Antibody substitutions against a Nonomuraea Ig-like domain-containing protein

The target was an Ig-like domain-containing protein from Nonomuraea.

Target sequence: MVGWCIAVLGAAMLAAPSTQAAGGYICVTGEFSQGRVSAENCAGNGLRDVTVIIWYGDAGTYTCRNATFYPLASHLEATGCAV

Starting antibody Fv, with each chain numbered sequentially: VH: QVQLPESGPRLVKPSETLSLTCSVSGESVSGRNNWWTWIRQHPGKGLEWIGNIYYRGKTDYSPSLKTRLTISIDTSKNQFYLRLNSATAADTAVYYCAREHFDKTAEYLTKIGFDVWGQGTTVTVSS VL: DIVMTQSPLSLPVTPGEPASISCRSSQSLLLSFGITPLDWYLQKPGQSPQLLIYLVSNRASGVPDRFSGSGSGTYFTLKISRVEAEDVGVYYCMQSSYEPPTFGQGTKVEIK

Predicted structure:
Amino acid sequence: MVGWCIAVLGAAMLAAPSTQAAGGYICVTGEFSQGRVSAENCAGNGLRDVTVIIWYGDAGTYTCRNATFYPLASHLEATGCAV
Amino acid sequence: QVQLPESGPRLVKPSETLSLTCSVSGESVSGRNNWWTWIRQHPGKGLEWIGNIYYRGKTDYSPSLKTRLTISIDTSKNQFYLRLNSATAADTAVYYCAREHFDKTAEYLTKIGFDVWGQGTTVTVSS
Amino acid sequence: DIVMTQSPLSLPVTPGEPASISCRSSQSLLLSFGITPLDWYLQKPGQSPQLLIYLVSNRASGVPDRFSGSGSGTYFTLKISRVEAEDVGVYYCMQSSYEPPTFGQGTKVEIK
Repeated sequence: MVGWCIAVLGAAMLAAPSTQAAGGYICVTGEFSQGRVSAENCAGNGLRDVTVIIWYGDAGTYTCRNATFYPLASHLEATGCAV
Repeated sequence: QVQLPESGPRLVKPSETLSLTCSVSGESVSGRNNWWTWIRQHPGKGLEWIGNIYYRGKTDYSPSLKTRLTISIDTSKNQFYLRLNSATAADTAVYYCAREHFDKTAEYLTKIGFDVWGQGTTVTVSS
Repeated sequence: DIVMTQSPLSLPVTPGEPASISCRSSQSLLLSFGITPLDWYLQKPGQSPQLLIYLVSNRASGVPDRFSGSGSGTYFTLKISRVEAEDVGVYYCMQSSYEPPTFGQGTKVEIK
């Protein structure tokens, strides 16, 4: 079982991964168009059915069916997204 | 030590453009974890968020000012700018620039808020 | 826009006394992952605002532990356990859960 960690900082925390299918991302900036999120400076995990918070740009909270995270660039590409 | 002095004309005539510069020192405006922000404070009143900019040029504007507002950045000069067209007396305020900081690790992103402010510059819109 | 309402608007204090300021939002500030971007700022006389508390309860760097924040949803509180003379000024809450970020109208803390 892949455990997941939640850092409890009194207010800000990310859901720890349980398995590779669920999770979430928080991104400083990003864009939403035609069901796709392209976001920068992200932290998080998950491959499917993820929640994504974007602070600036197309700011909002999105639910996305699929996510690909590029850790070296801290870049997220997600699809099947809705507000 | 990061500093954010504001500069620009202190008196603006009605209908003219209010233009301000924030000069960032002590760090580069090109940091991935910061957004550069304008906030104003009307005489005897509270604070109003105007808008912000990311070093790559992306902006967000207050809906109430959006039609008159341009925020821009020049990374080579380490400066960002406020331009507010068609000034009226209602634009009389102290204008602050501020840094919004995010503390990021691989697993966490924490929104810290406006952790550095300029000293403020008073702009009066009057004939 | 989310309206932030502070109470009281004026708070005269005697040094050494506790102080409490409340902030109420027109809608819940709670986001996914338990995140609530509710901050407190202090503007001392003649100075720029300074960050005191971020994300409801986290003290910013250099902020004394006599300052504490709490709350959830739509109601938030800043407490000063023992007011010092240097704590006078105007306190603002601010939400950044939803654009545009909005401030409360301010609470002026002054020595009586």

All structures and binding effects here are computed estimates that only experiments could confirm.

Trial 1. Consider heavy-chain F102Q, in CDR-H3, where the phenylalanine lay against target Val28, Trp55 and Tyr56. Relative to the starting design, predicted affinity fell sharply. The variant could not be placed reliably on the target, and the substitution was dropped. A polar amide was probably a poor replacement for a ring on this hydrophobic patch.

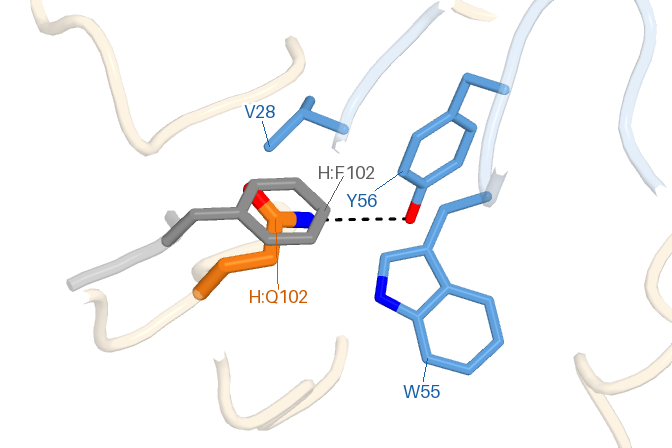
Heavy-chain F102Q with target Val28, Trp55 and Tyr56, showing the old side chain in gray, the new in orange and the target in blue. In every panel, a dashed line is a polar contact in that particular model; only those that persist from model to model count as bonds in the text.

Trial 2. Heavy-chain Y108L and K111Y were introduced together in CDR-H3. Tyr108 had only grazed target Cys5 and Ala43, while Lys111 lay against target Trp55 and hydrogen-bonded to Tyr56. The predicted verdict was severe impairment. No dependable complex emerged, so the pair was discarded. Lys111 had more contact to lose, but this trial alone could not assign blame.

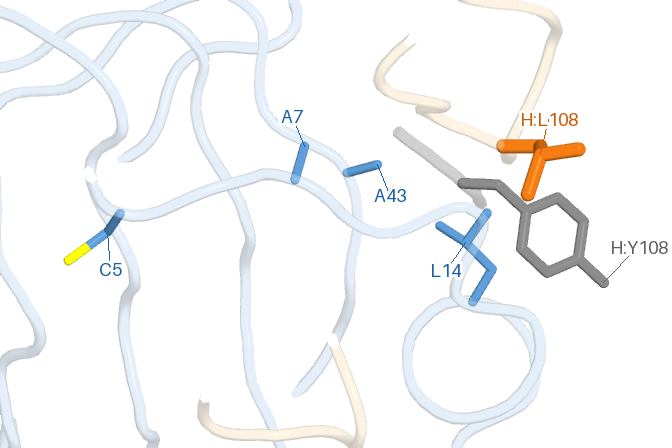
Heavy-chain Y108L with target Cys5, Ala7, Leu14 and Ala43.

Trial 3. The binder was given heavy-chain K111Y alone, replacing the lysine beside target Trp55 and Tyr56. It was expected to bind far worse. Again its placement was uncertain, so this substitution was enough to account for the previous failure, and Lys111 stayed. A slender, flexible side chain with a terminal amine may fit beside these rings where a rigid tyrosine cannot.

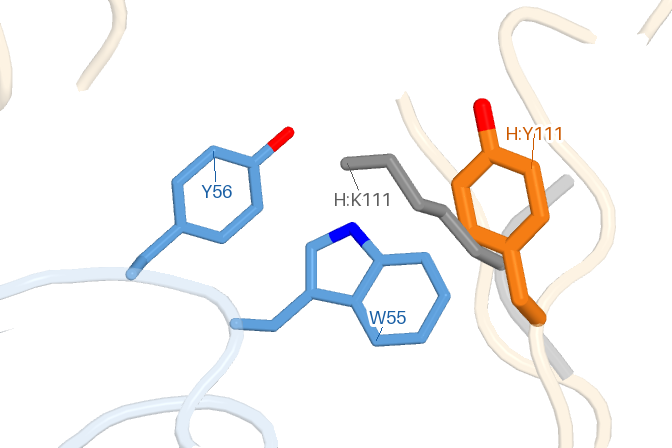
Heavy-chain K111Y with target Trp55 and Tyr56.

Trial 4. Consider heavy-chain D60N, in CDR-H2, where the aspartate touched target Tyr56 and hydrogen-bonded to the backbone of Gly57. Predicted affinity rose greatly, and this became the working design. Asn60 kept those contacts and added a hydrogen bond to target Thr29. Heavy-chain Trp35 moved from target Tyr56 to Asn41, while heavy-chain Trp49 reached Tyr56. The likely advantage was a neutral amide of nearly the same shape, which can donate hydrogen bonds and costs less to bury than a carboxylate.

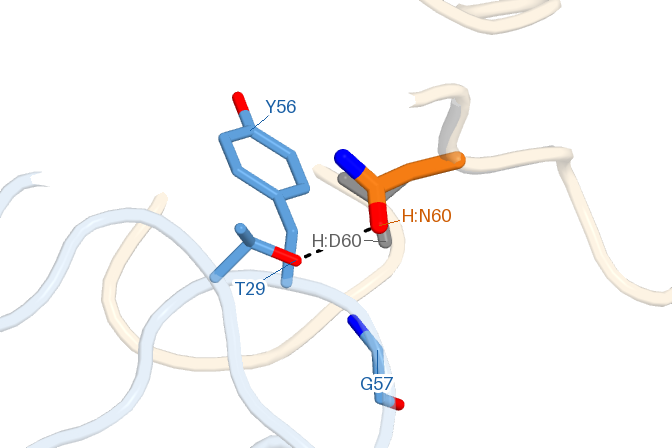
Heavy-chain D60N with target Thr29, Tyr56 and Gly57, the old binder overlaid on the new pose.

Trial 5. Heavy-chain Y108S was introduced at a tyrosine that now only brushed target Ala43. The computed verdict was impairment, and the substitution was set aside. Ser108 made the same faint contact, but the binder shifted, losing the hydrogen bond from heavy-chain Asn60 to target Thr29 and the packing of heavy-chain Trp35 against target Asn41. The effect was probably indirect, through the seating of the loops.

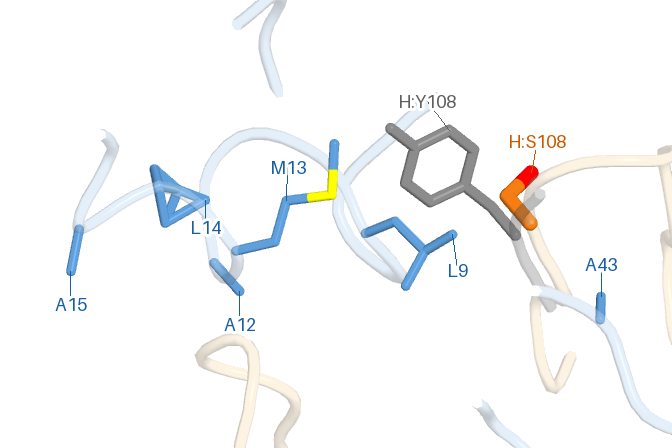
Heavy-chain Y108S with target Leu9, Ala12, Met13, Leu14, Ala15 and Ala43.

Trial 6. The binder was given heavy-chain N60V and K111W. Asn60 had touched target Tyr56 and hydrogen-bonded to Thr29 and the Gly57 backbone, and Lys111 had rested on target Trp55. The variant was predicted to bind much worse and was not kept. The pose moved, with Val60 still against Tyr56 and Trp111 against Trp55, but both hydrogen bonds from position 60 vanished. Either a side chain unable to form such bonds at 60 or another bulky ring at 111 could have been responsible.

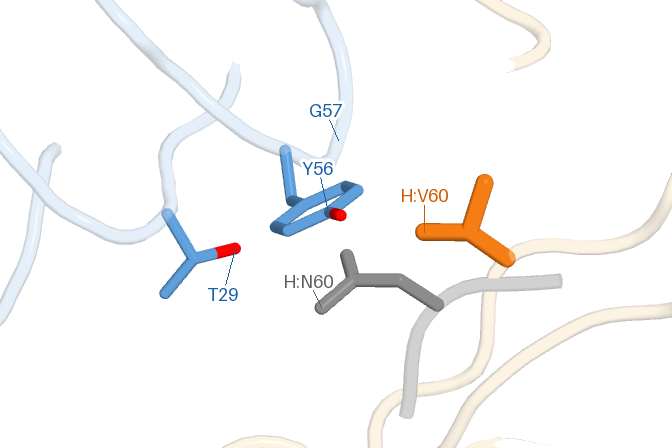
Heavy-chain N60V with target Thr29, Tyr56 and Gly57.

Trial 7. Consider light-chain F33V, in CDR-L1, where the ring spanned target Gly24, Ile26, Thr51 and Ile53. Modelled affinity dropped steeply, so Phe33 was retained. Valine reached only Ile53, and neighboring light-chain Ser32 lost its packing against that residue. Being hydrophobic was apparently insufficient, since this strand surface seemed to need a side chain broad enough to cover it.

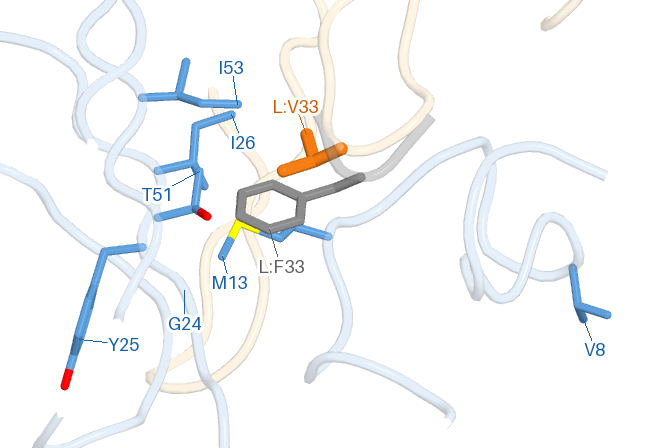
Light-chain F33V with target residues including Gly24, Ile26, Thr51 and Ile53.

Trial 8. Heavy-chain E100D and K104L were introduced with light-chain E99L. Glu100 had lain against target Tyr56 and hydrogen-bonded to it, Lys104 had hydrogen-bonded to target Ser74, and Glu99 had touched target Tyr56 and bonded to the Gly57 backbone. The predicted verdict was improvement, and all three entered the working design. In a shifted pose, Asp100 preserved the Tyr56 interactions, Leu104 settled against Asn41 and Ala43, and Leu99 met Tyr56 and Ala59. Heavy-chain Trp35 exchanged its hydrogen bond to target Asn41 for one to Thr29. Replacing charged groups with nonpolar packing may have helped, although no substitution could be credited separately.

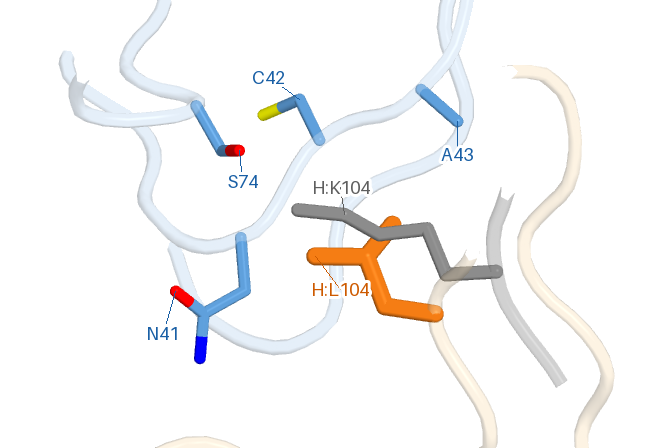
Heavy-chain K104L with target Asn41, Cys42, Ala43 and Ser74.

Trial 9. The binder was given heavy-chain R32G and Y108S. Arg32, in CDR-H1, had pressed against target Asn41 and formed hydrogen bonds with it, one through the backbone, while Tyr108 skimmed target Ala43. The variant was expected to bind better and became the working design. Gly32 made only slight contact with target Val28 and Asn41, and Ser108 remained marginal, so the contacts did not explain the gain. Y108S had been unfavorable alone in trial 5, which suggested that either R32G outweighed it or its effect depended on the surrounding sequence.

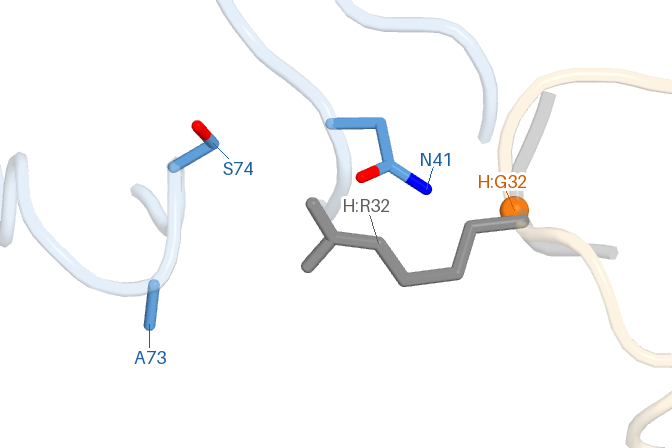
Heavy-chain R32G with target Asn41, Ala73 and Ser74.

Trial 10. Consider heavy-chain R56S with E107F. Arg56, in CDR-H2, formed a salt bridge with target Glu40, and Glu107, in CDR-H3, scarcely reached target Ala43. Predicted affinity was neither clearly raised nor lowered, and the working design stood. Ser56 had no stable partner and Phe107 stayed peripheral. Heavy-chain Tyr54 gained contact with target Val28, while heavy-chain Trp35 lost its bond to target Thr29. The salt bridge was perhaps worth little, unless other changes offset its loss.

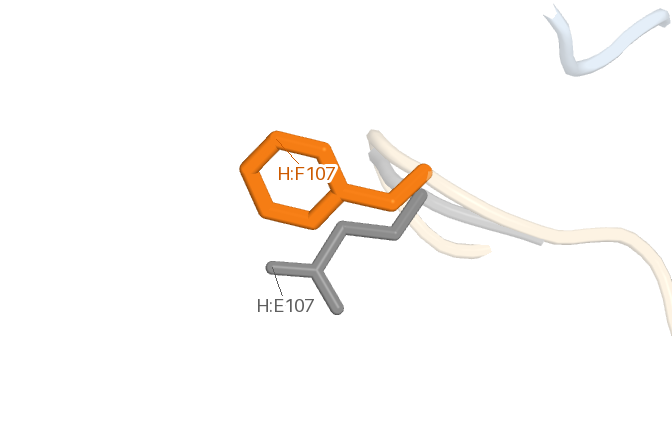
Heavy-chain E107F, with no target residue near enough to be drawn.

Trial 11. Light-chain S32T was introduced at a CDR-L1 serine lying just within reach of target Thr51, Ile53 and Thr61. The computed verdict was essentially no change, and serine was kept. Threonine sat more firmly against Thr51 and Ile53, but its extra methyl group presumably buried too little surface to matter.

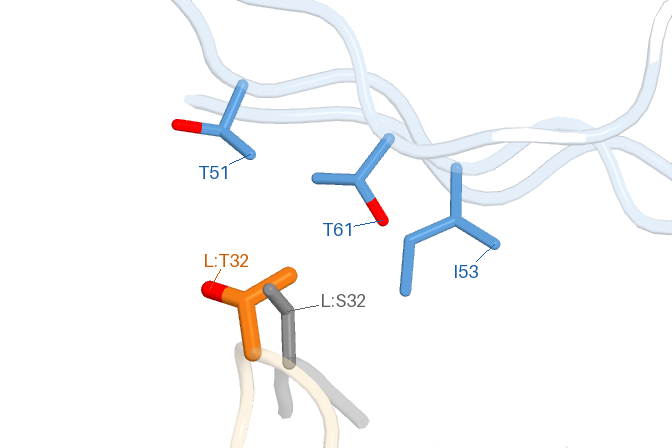
Light-chain S32T with target Thr51, Ile53 and Thr61.

Trial 12. The binder was given heavy-chain W35L and light-chain L31F. Trp35 had covered target Thr29, Tyr56 and Gly57, with a hydrogen bond to Thr29, and Leu31 had leaned on target Trp55. The variant was predicted to bind far worse and was rejected. Leu35 retained only Tyr56, whereas Phe31 touched both Ile53 and Trp55. The binder shifted, and light-chain Phe33 and Ile35 came away from target Ile26. Loss of the broad indole and crowding by the new ring were both plausible causes.

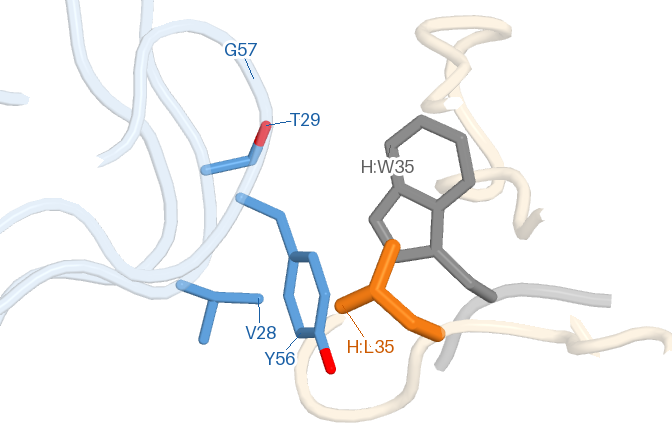
Heavy-chain W35L with target Val28, Thr29, Tyr56 and Gly57.

Trial 13. Consider heavy-chain N52F with L104E. Asn52, in CDR-H2, sat against target Tyr56, and Leu104 against target Asn41 and Ala43. Predicted affinity was greatly lowered, and neither substitution was kept. The complex was too uncertain for new contacts to be read. Phenylalanine may have overfilled the space beside Tyr56, or glutamate may have put an unpaired charge where leucine had packed.

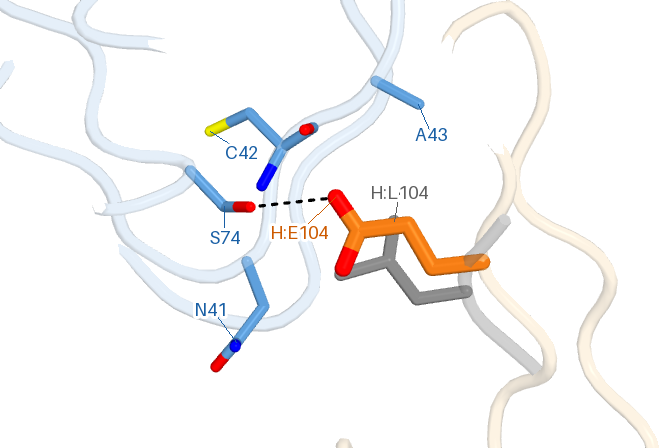
Heavy-chain L104E with target Asn41, Cys42, Ala43 and Ser74.

Trial 14. Heavy-chain T105K and L109N were introduced in CDR-H3. Thr105 had grazed target Ala43, and Leu109 had lain along target Ile26, Cys27 and Val28. The predicted verdict was no appreciable change, so the working design remained. Lys105 stayed at the fringe, while Asn109 hydrogen-bonded to the backbone of target Ile26 and Asn41. These bonds may have compensated for the lost packing, since an amide can pair with exposed backbone groups.

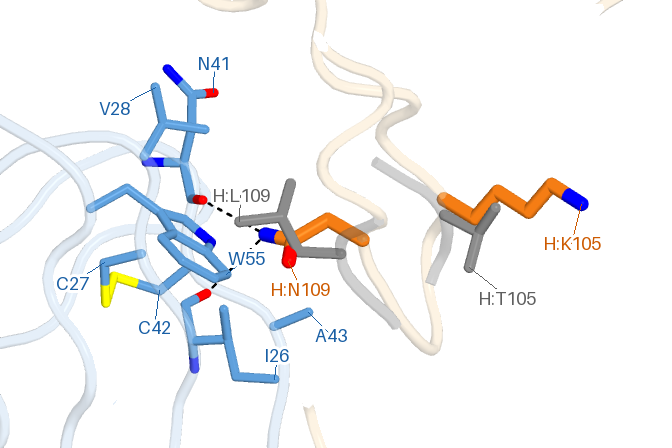
Heavy-chain L109N and T105K with target residues including Ile26, Cys27, Val28, Asn41 and Ala43.

Trial 15. The binder was given heavy-chain N60Y, replacing the asparagine that hydrogen-bonded to the backbone of target Gly57. It was expected to bind worse, and Asn60 stayed. Tyr60 found no lasting contact, and heavy-chain Tyr54 lost its hydrogen bond to target Asn41. Together with the aspartate and valine variants, this suggested a preference for a compact, neutral side chain able to hydrogen-bond.

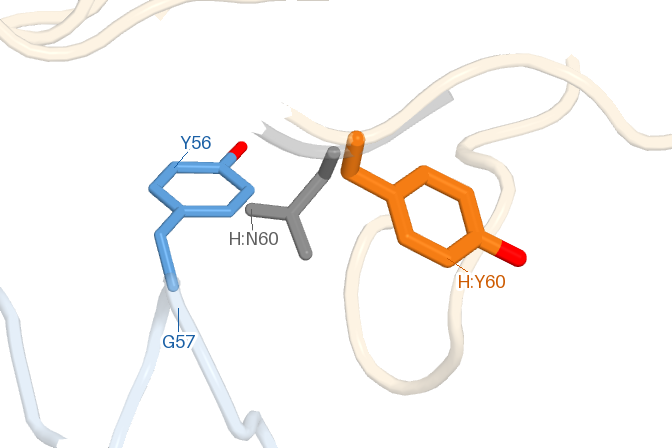
Heavy-chain N60Y with target Tyr56 and Gly57.

Trial 16. Consider heavy-chain D100M with F102W. Asp100 touched and hydrogen-bonded to target Tyr56, and Phe102 covered target Val28, Trp55 and Tyr56. Modelled affinity fell heavily, and the pair was dropped. Trp102 retained the partners of phenylalanine, but Met100 hardly reached Tyr56, and heavy-chain Lys111 also lost contact with it. The missing hydrogen bond was a likely cause, although strain from the larger ring could not be excluded.

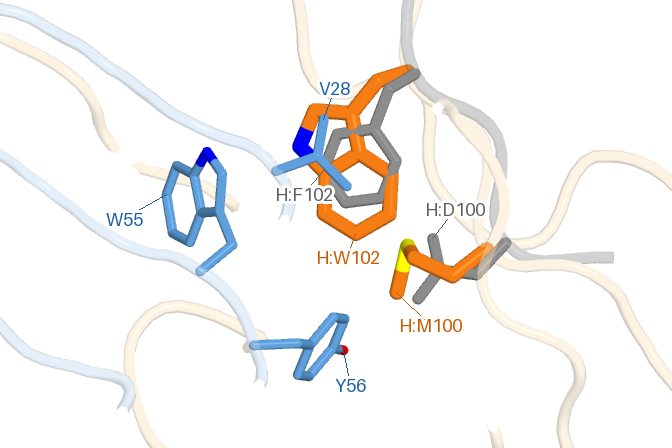
Heavy-chain F102W and D100M with target Val28, Trp55 and Tyr56, the old binder overlaid on the new pose.

Trial 17. Heavy-chain R56G and L104K were introduced with light-chain L99H. Arg56 had paired with target Glu40, Leu104 had contacted target Asn41 and Ala43, and Leu99 had contacted target Tyr56 and Ala59. The computed verdict was strong impairment, and none was carried forward. Gly56 and His99 made no persistent contacts, while the restored Lys104 lay against target Asn41 and Cys42 and regained its bond to Ser74. Because losing Arg56 had been tolerated in trial 10, the leucines seemed the more important loss, though glycine could also have loosened CDR-H2.

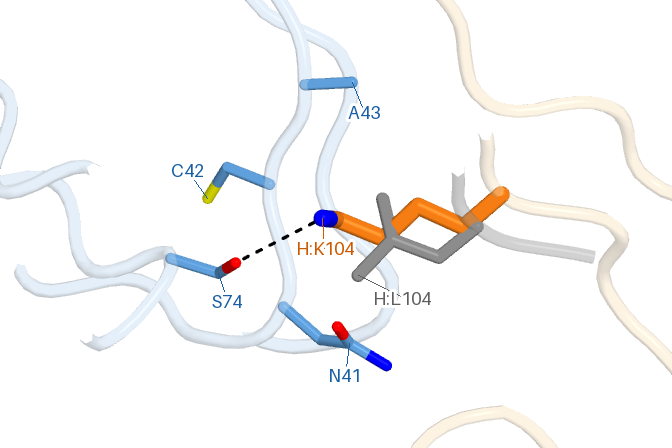
Heavy-chain L104K with target Asn41, Cys42, Ala43 and Ser74.

Trial 18. The binder was given heavy-chain D100E and S108Y, both reversions, and light-chain F33N. Asp100 had bonded to target Tyr56, Ser108 had brushed target Ala43, and Phe33 had spanned target Gly24, Ile26, Thr51 and Ile53. The variant was predicted to bind much worse and was discarded. In a shifted pose, Glu100 kept the Tyr56 interactions and Tyr108 reached target Pro17, but Asn33 touched only Ile53. The resemblance to F33V pointed to the lost ring, although the reversions may have contributed.

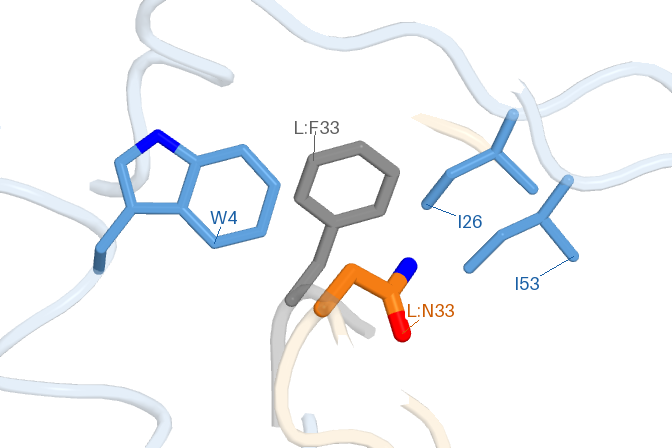
Light-chain F33N with target Trp4, Ile26 and Ile53, the old binder overlaid on the new pose.

The best design overall came from trial 9. It carried heavy-chain R32G, D60N, E100D, K104L and Y108S with light-chain E99L, had a confidently modelled interface, and was predicted to bind far better than the starting antibody.

Final sequence: VH: QVQLPESGPRLVKPSETLSLTCSVSGESVSGGNNWWTWIRQHPGKGLEWIGNIYYRGKTNYSPSLKTRLTISIDTSKNQFYLRLNSATAADTAVYYCARDHFDLTAESLTKIGFDVWGQGTTVTVSS VL: DIVMTQSPLSLPVTPGEPASISCRSSQSLLLSFGITPLDWYLQKPGQSPQLLIYLVSNRASGVPDRFSGSGSGTYFTLKISRVEAEDVGVYYCMQSSYLPPTFGQGTKVEIK

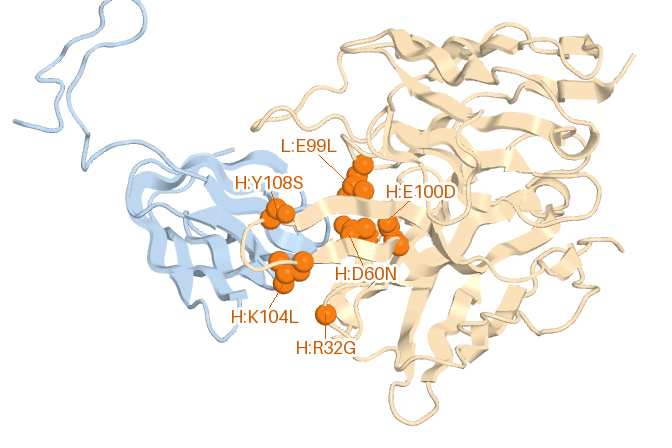
The final complex, with the target in pale blue, the binder in pale orange and side chains differing from the start as orange spheres.

The predictions favored a binder built around target Trp55 and Tyr56 and the nearby strand residues Ile26, Val28 and Ile53. Single substitutions gave the firmest guidance: phenylalanine at heavy-chain 102 and light-chain 33 to cover hydrophobic surface, flexible lysine at heavy-chain 111 beside the target's rings, and neutral asparagine at heavy-chain 60 facing the Gly57 backbone. Combined substitutions more tentatively supported a carboxylate at heavy-chain 100 to bond with target Tyr56, tryptophan at heavy-chain 35 over target Thr29, and leucines at heavy-chain 104 and light-chain 99 against target Ala43 and Ala59, respectively.

Heavy-chain 56, 105, 107 and 109 and light-chain 32 appeared more tolerant. The models argued against replacing either key phenylalanine with a smaller or polar residue, putting aromatic bulk at heavy-chain 60 or 111, and giving up the hydrogen bonds to target Tyr56 and Gly57.